Binding this site on the DUF3024 domain-containing protein from Ferrovum myxofaciens meant covering an acidic, largely polar patch of strands and loops. Glutamates are costly to strip of water unless a partner compensates them, and only a few hydrophobic side chains lay among them. The binder was a nanobody (VHH), numbered here sequentially along its chain.

Target: MERYPHPNEVDFKRIQKKLSERCRYRYVSPEVHSIPGGYEVRSPCCSRNIDKTGGTIDIARIEFNRESGTWQLYRKDHSHGTWCLESEFETLPLLLTVLNQDKHRKFWP

Starting nanobody: DVQLQESGGGLVQAGGSLRLSCAASGSASSIHLWGWWRQAPGKEREFVARILNKRYPKLADSVKGRFTISIDSAENTLALQMNRLKPEDTAVYYCFARANGSYWGQGTQVTVSS

Modelled complex:
């Protein structure tokens, strides 16, 4: 059985489609970008306090850890410009549910 | 911070069994991923088993059906039951926990003689 590397087209499209179910920040079109080992979600930014140029901002980084068999969800700490591990999940759908709900407003402005 | 202490390693004949334990102290309640990795001489450290959120166990293909992983939440102890041991299972076994950071135990030697 072949192992599927990340990034891959199937999961890229799955993330892209699933983001439409997010609870907030629905008036913009977020972008999904492939990165080594995973995916990054970026979005247009309306607040100059986060992005003084008014461009796109980093929302989330999604990676699969082959060693532990877990999906890792990172949030961007905009004050320090760093990615922080927020949570881990058994499956990508569970991760995307949490990202879309964003109950504690850690991802979407 | 989390501190991890392994025990239960040793020498066993092929086909035998061992039970490894890993006691957690400090901020042990914050552990969301807890498991075992192992390293044989001259090889990279490899995954053996883990439990995610105290609910979702996963084992490496090489040990499925032979090893069982469990947590005793009352004692903050992770266990690895290893049955039908093979010489290929010989390695230093490390307890690993992820909480606010990543934490490793000191390792316990498991040697399986043919």
């Amino acid at each position: 059985m072949e192992r599927y590397p990340h990034p891959n087209e199937v999961d890229f499209k799955r993330i892209q489609k699933k983001l439409s179910e997010r609870c907030r920040y629905r008036y913009v079109s977020p972008e999904v970008h492939s990165i080594p080992g995973g995916y990054e979600v970026r979005s247009p930014c309306c607040s100059r306090n986060i992005d003084k140029t008014g461009g796109t901002i980093d929302i989330a980084r999604i990676e699969f850890n082959r060693e532990s068999g877990t999906w890792q969800l990172y949030r961007k700490d905009h004050s320090h410009g760093t990615w922080c591990l927020e949570s881990e999940f058994e499956t990508l759908p569970l991760l995307l549910t949490v990202l879309n709900q964003d109950k504690h407003r850690k991802f979407w402005p | 911070d989390v501190q991890l202490q392994e025990s239960g390693g040793g020498l066993v004949q092929a086909g035998g069994s061992l039970r490894l334990s890993c006691a957690a102290s400090g901020s042990a309640s914050s552990i969301h991923l807890w498991g075992w990795w192992r390293q044989a001489p001259g090889k990279e450290r490899e995954f053996v088993a883990r439990i995610l959120n105290k609910r979702y166990p996963k084992l490496a293909d090489s040990v499925k059906g032979r090893f069982t992983i469990s947590i005793d939440s009352a004692e903050n102890t992770l266990a690895l039951q290893m049955n039908r041991l093979k010489p290929e299972d010989t390695a230093v076994y490390y307890c690993f926990a992820r909480a606010n950071g990543s934490y490793w135990g000191q390792g316990t030697q498991v040697t399986v003689s043919s």

All structures and binding outcomes came from computational prediction, not measurement.

In the starting model, the binder's Arg98 (CDR3) and Arg50 (CDR2) formed salt bridges with the target's Glu88 and Glu90, respectively. The binder's His32 (CDR1) hydrogen-bonded to Glu88, while its Leu52 (CDR2) lay across target Thr70, Glu88, Phe89 and Glu90.

## Round 1: R98T

Adding R98T to the starting binder was predicted to weaken binding. Threonine is too short and uncharged to replace the salt bridge from CDR3 to target Glu88, and the variant could not be placed reliably. The starting design remained the current lead.

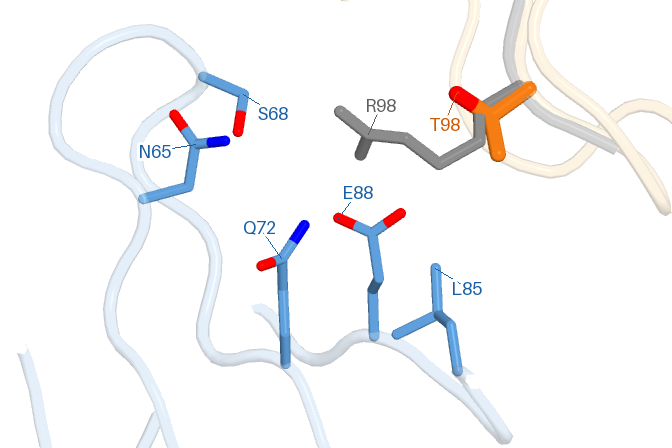
R98T overlaid on the earlier pose near target Ser68, Leu85 and Glu88, with the old side chain gray, the new one orange and target residues blue. Each close-up shows one of several predicted models, with close polar atoms joined by dashes; the text goes by what most predictions agree on, which may be fewer bonds.

## Round 2: R55K, Y56F, A99T, N100S

The variant with R55K and Y56F in CDR2 and A99T and N100S in CDR3 was predicted to bind better, and became the current lead. Binder Phe56 rested on target Glu90 as tyrosine had, and Thr99 newly grazed target Leu85. Positions 55 and 100 made no stable contact before or after. No single substitution could be credited.

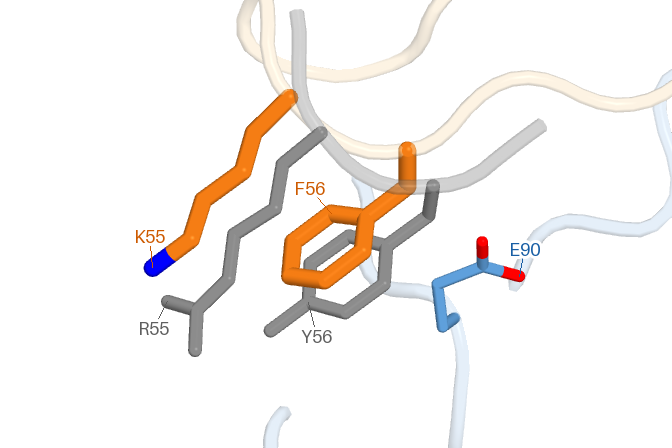
Y56F and R55K, shown with target Glu90.

## Round 3: R98D

With R98D, the binder fell far behind the current lead in predicted binding. In the lead, Arg98 paired with target Glu88, hydrogen-bonded to Ser68 and lay against Leu85. Aspartate probably brought repulsion from Glu88 as well as losing that reach, and no dependable pose emerged.

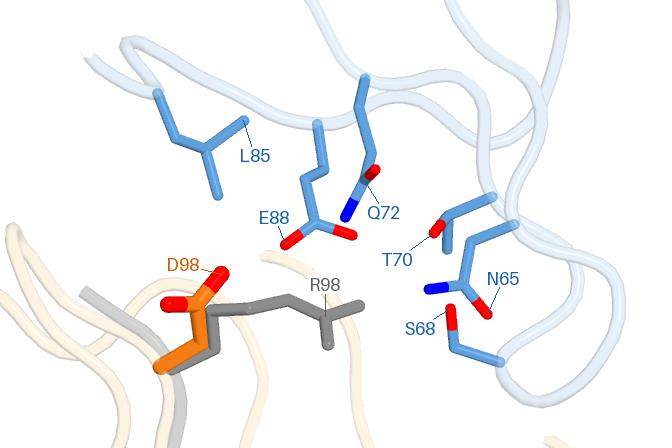
R98D overlaid on the earlier pose near target Ser68, Leu85 and Glu88.

## Round 4: F56G

Introducing F56G in CDR2 left predicted binding about the same, and the lead was kept. The packing against target Glu90 vanished with the ring, suggesting it was dispensable, although the binder also adopted a different pose, which blurred the comparison.

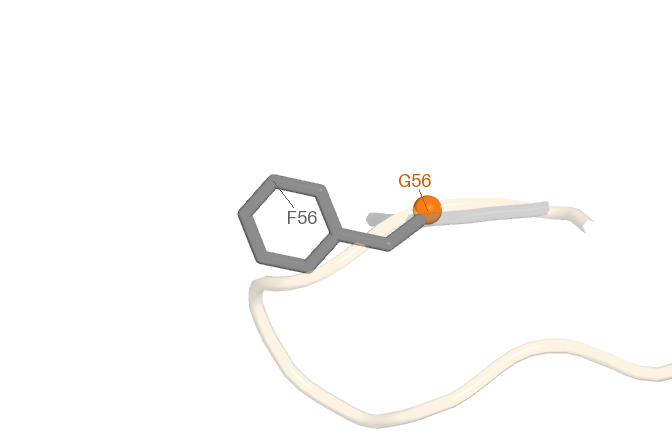
F56G, with the old binder overlaid on the new pose and no target residue close enough to draw.

## Round 5: R98T

The R98T variant, this time built on the round 2 lead, was predicted to bind far worse and had no reliable pose. Threonine carries no negative charge, so repulsion was not needed to explain a loss here. Removing arginine's contacts with target Ser68, Leu85 and Glu88 appeared sufficient.

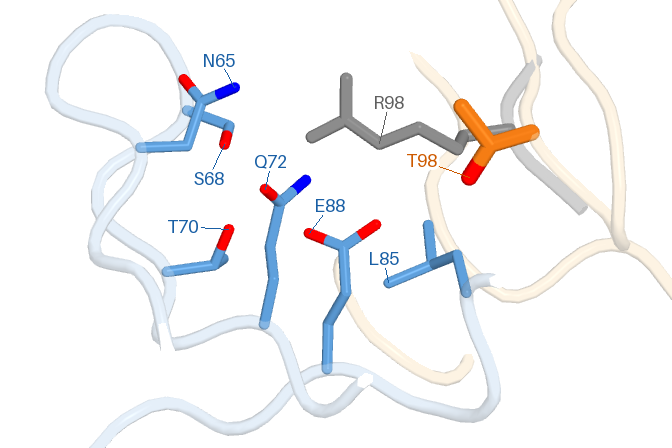
R98T overlaid on the earlier pose among target Ser68, Thr70, Leu85 and Glu88.

## Round 6: F56Y

Carrying F56Y, the binder was predicted to perform like the current lead, which stayed in place. Either ring packed against target Glu90, so the hydroxyl seemed unimportant and Y56F was unlikely to explain round 2 by itself.

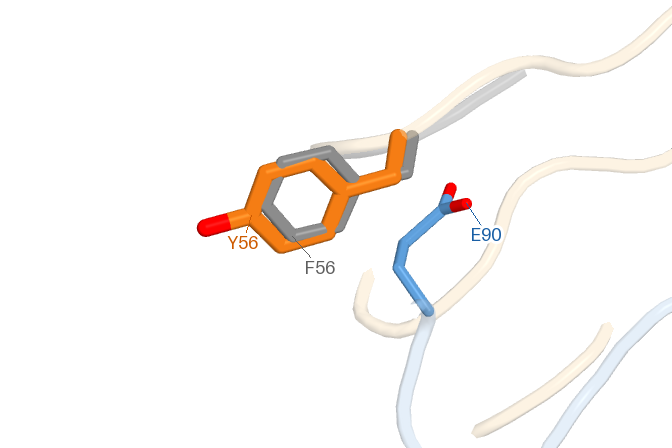
F56Y beside target Glu90.

## Round 7: L33N

Adding L33N in CDR1 was expected to weaken binding. Leucine had only brushed target Ser68, Thr70 and Glu88, whereas asparagine packed against Glu88 and hydrogen-bonded to it. Binder His32 also reached target Ser87, and binder Lys58 formed a salt bridge with Glu90. These gains did not explain the decline, though the cost of desolvating an amide may have contributed.

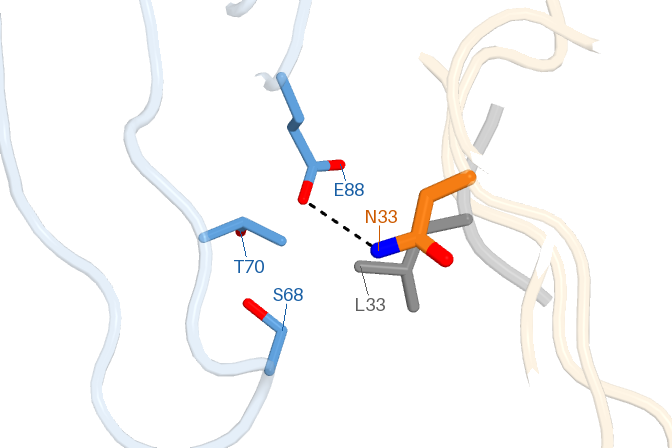
L33N near target Ser68, Thr70 and Glu88.

## Round 8: S29D, H32I, P57T, S102D

The variant combining S29D, H32I, P57T and S102D was predicted to bind far worse, and could not be positioned with confidence. Of the replaced residues, only binder His32 had steadily touched the target, and isoleucine could not supply its hydrogen bond to Glu88. The aspartates also added negative charge against an acidic site, so the cause remained unresolved.

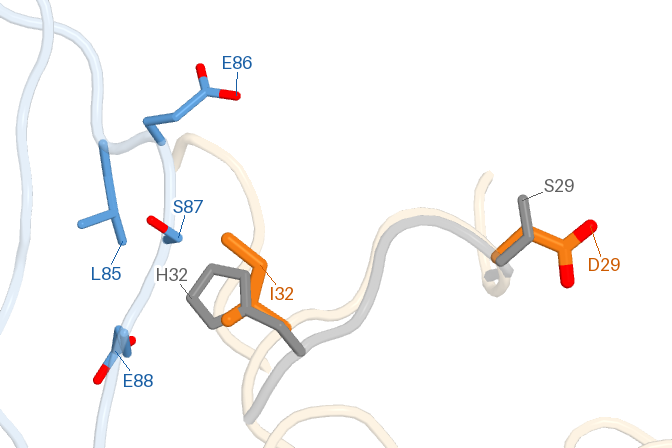
H32I and S29D, shown with target Leu85, Glu86, Ser87 and Glu88.

## Round 9: L33V, N53R, F56L, S100R

With L33V, N53R, F56L and S100R, the binder greatly underperformed the current lead in the prediction, and no credible pose was found. In the lead, CDR2 Asn53 hydrogen-bonded to the backbone of target Glu88, a close approach that arginine might not fit. The substitutions could not be separated, but extra positive charge was evidently no guarantee of improvement.

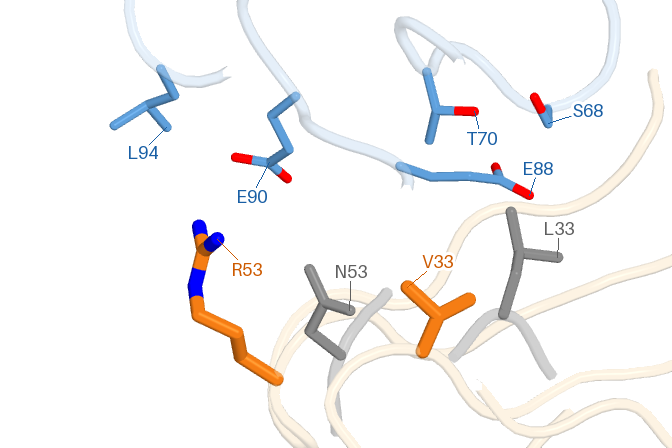
L33V and N53R, shown with target Ser68, Thr70, Glu88 and Glu90.

## Round 10: A28V, S29D, H32S, K58R

Adding A28V, S29D, H32S and K58R was predicted to make binding weaker. Binder positions 28 and 29 stayed clear of the target, while Arg58 sat more closely on target Gly69 than lysine had. Framework Trp37 and Phe47 picked up contacts with target Glu67. However, binder Ser32 only skimmed target Glu88, and Arg98 lost its hydrogen bond to Ser68, losses that may have outweighed the gains.

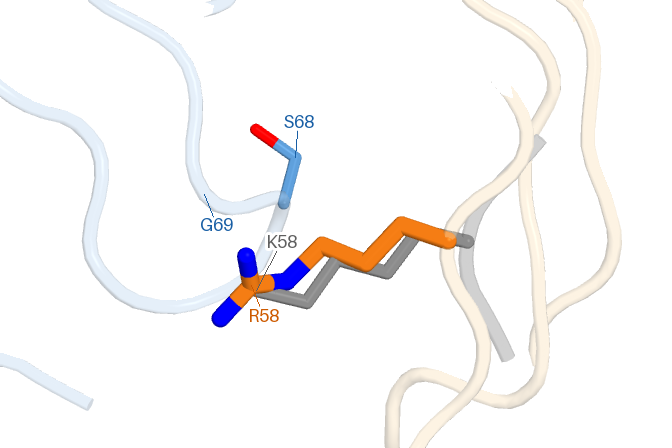
K58R beside target Ser68 and Gly69.

## Round 11: R50N

The R50N variant was computed to bind far worse, with no trustworthy pose. Arg50 had reached from CDR2 to hydrogen-bond with the backbone of target Ser68 and Gly69 while pairing with Glu90. Short, neutral asparagine presumably could not bridge them.

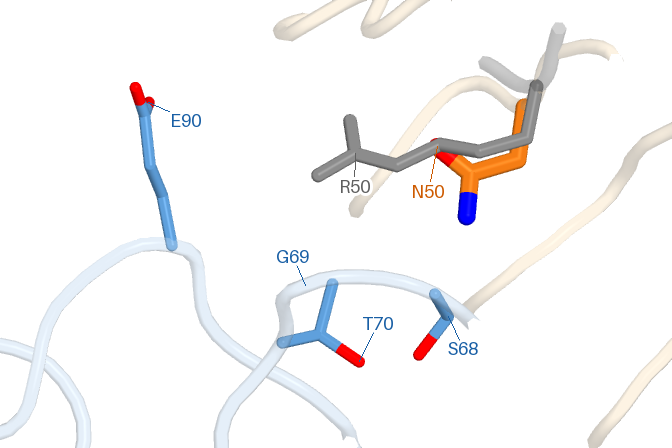
R50N near target Ser68, Gly69 and Glu90.

## Round 12: H32S

With H32S alone, the binder trailed the current lead in predicted binding. Serine kept neither histidine's packing nor its hydrogen bond at target Glu88. Binder Arg98 packed against Glu88 but again lost its bond to Ser68. Serine seemed too small here, and this substitution could have accounted for the round 10 result.

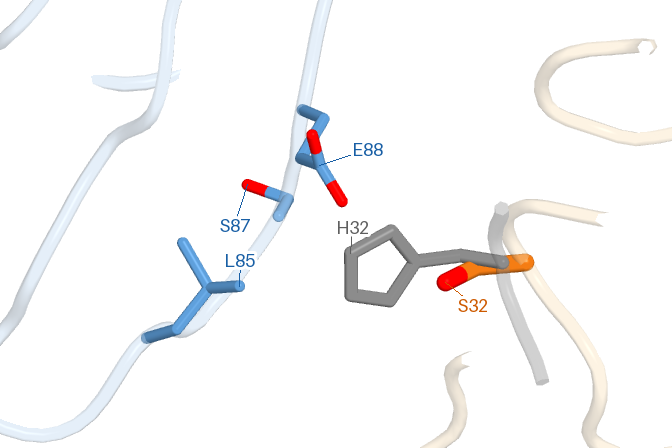
H32S near target Leu85, Ser87 and Glu88.

## Round 13: L33I, R50Y, F56Y, S100L

Introducing L33I, R50Y, F56Y and S100L was predicted to weaken binding greatly, and left the pose uncertain. F56Y had been neutral alone, and binder positions 33 and 100 had made little or no contact. R50Y was the likeliest cause, since tyrosine cannot form a salt bridge with target Glu90, but it was not tested separately.

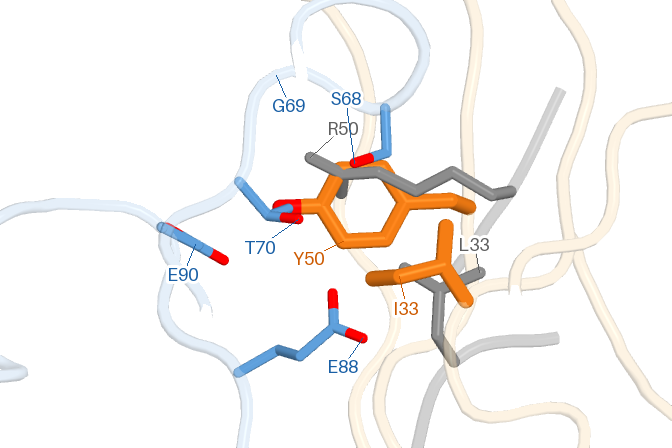
R50Y and L33I, shown with target Ser68, Gly69, Glu88 and Glu90.

## Round 14: N53Y

The N53Y variant was predicted to bind worse. The hydrogen bond to the target's Glu88 backbone survived, but binder Leu52 lost its packing on Thr70 and Glu90, and Arg50 lost its bond to the Ser68 backbone. The bulky ring may have unseated the neighbouring part of CDR2.

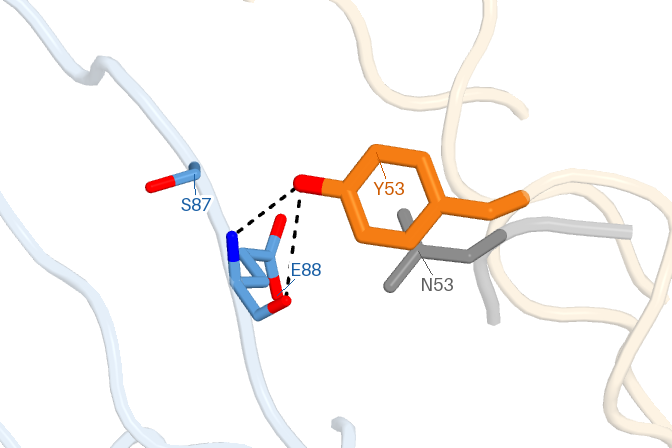
N53Y beside target Ser87 and Glu88.

## Round 15: G101N

With G101N in CDR3, the binder was predicted to outperform the current lead and replaced it. Neither residue made steady contact with the target, but binder Leu33 now packed against target Glu88. The effect was probably indirect, perhaps because replacing glycine restricted the loop's flexibility.

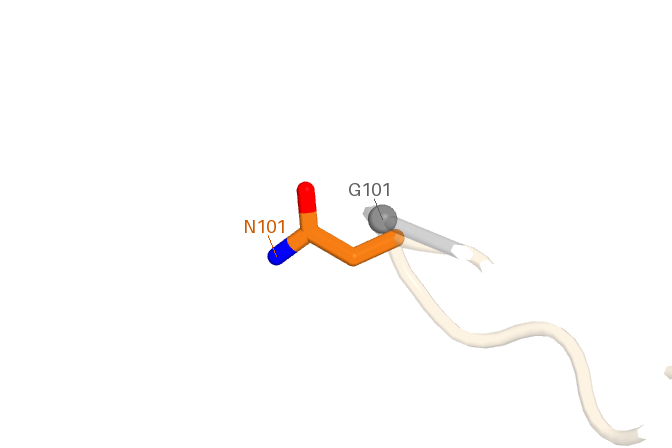
G101N, with no target residue close enough to draw.

## Round 16: L33A, N53G, F56W, R98N

Adding L33A, N53G, F56W and R98N was expected to make binding far weaker, and gave no convincing pose. The set shortened the binder's side chains at 33, 53 and 98, all of which had touched target Glu88, and enlarged the ring beside Glu90. Losing Arg98 was probably enough, given the earlier single substitutions there.

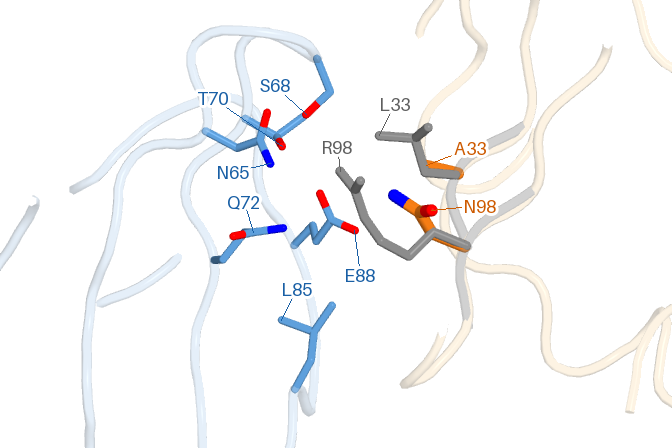
R98N and L33A overlaid on the earlier pose near target Ser68, Leu85 and Glu88.

## Round 17: H32M

The H32M variant was predicted to bind better and became the current lead. Histidine had packed on target Leu85 and Glu88 and hydrogen-bonded to the latter, whereas methionine lay along Leu85, Glu86 and Ser87. The gain came despite losing that bond and the one from binder Arg50 to the Gly69 backbone. Together with the serine result, this suggested that covering the strand mattered more at position 32 than hydrogen bonding.

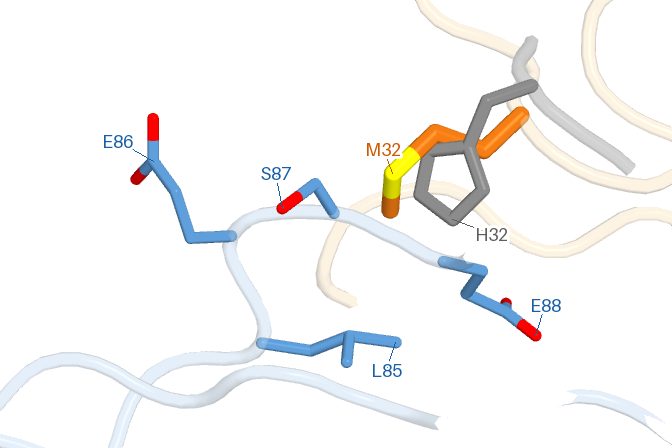
H32M near target Leu85, Glu86, Ser87 and Glu88.

## Round 18: M32K, W34M, K58R, N101R

With M32K, W34M, K58R and N101R, the binder underperformed the current lead in the prediction. Binder Lys32 covered the same target residues as methionine, Arg58 made only glancing contacts, and positions 34 and 101 stayed off the target. Arg50 even regained its bond to the Gly69 backbone. The contacts did not explain the drop, though a charge beside target Leu85 or the loss of the binder's tryptophan may have been costly.

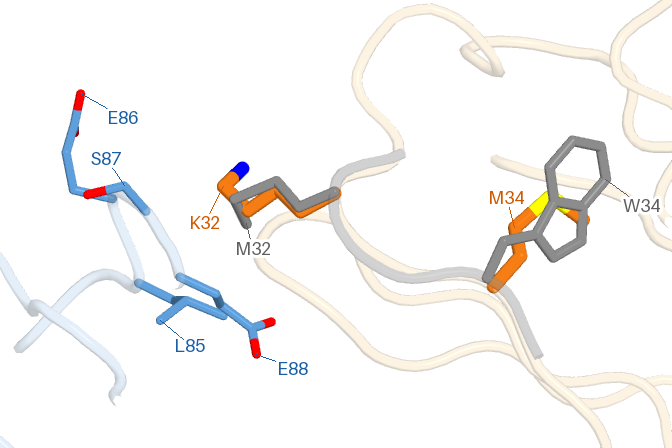
M32K and W34M, shown with target Leu85, Glu86, Ser87 and Glu88.

## What the target wanted

The best design was the round 17 lead, carrying H32M, R55K, Y56F, A99T, N100S and G101N. It was predicted to bind far better than the start, with moderate confidence in the modelled interface.

Final nanobody: DVQLQESGGGLVQAGGSLRLSCAASGSASSIMLWGWWRQAPGKEREFVARILNKKFPKLADSVKGRFTISIDSAENTLALQMNRLKPEDTAVYYCFARTSNSYWGQGTQVTVSS

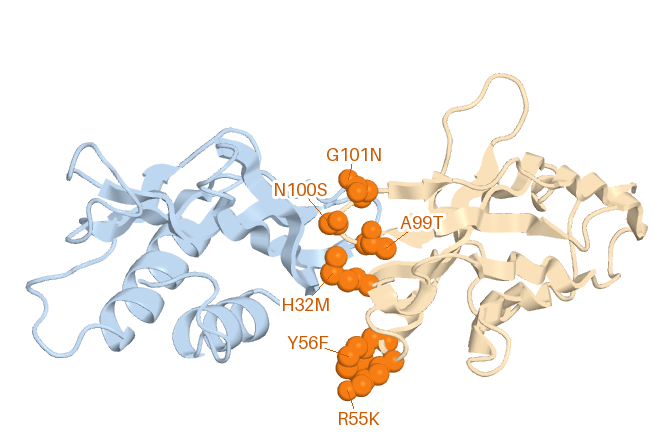
The final complex, with the target pale blue, the binder pale orange and side chains that differ from the start as orange spheres.

The predictions favored arginine at binder positions 50 and 98, each pairing with a target glutamate (Glu90 and Glu88, respectively) and hydrogen-bonding to Ser68. They also favored a long nonpolar side chain at 32 along target Leu85 to Ser87, leucine at 33, compact asparagine at 53 by the Glu88 backbone, and asparagine over glycine at 101. Position 56 was tolerant. Binder Leu52 packed centrally, and framework Trp37 and Arg45 engaged target Glu67, but none of these was varied.

The changes to avoid, by these predictions, were replacing either key arginine, shrinking position 32 to serine, making 33 polar and putting a bulky ring at 53. Sets that added positive charge elsewhere also fared worse, suggesting that this acidic site rewarded well-placed charge more than sheer amount.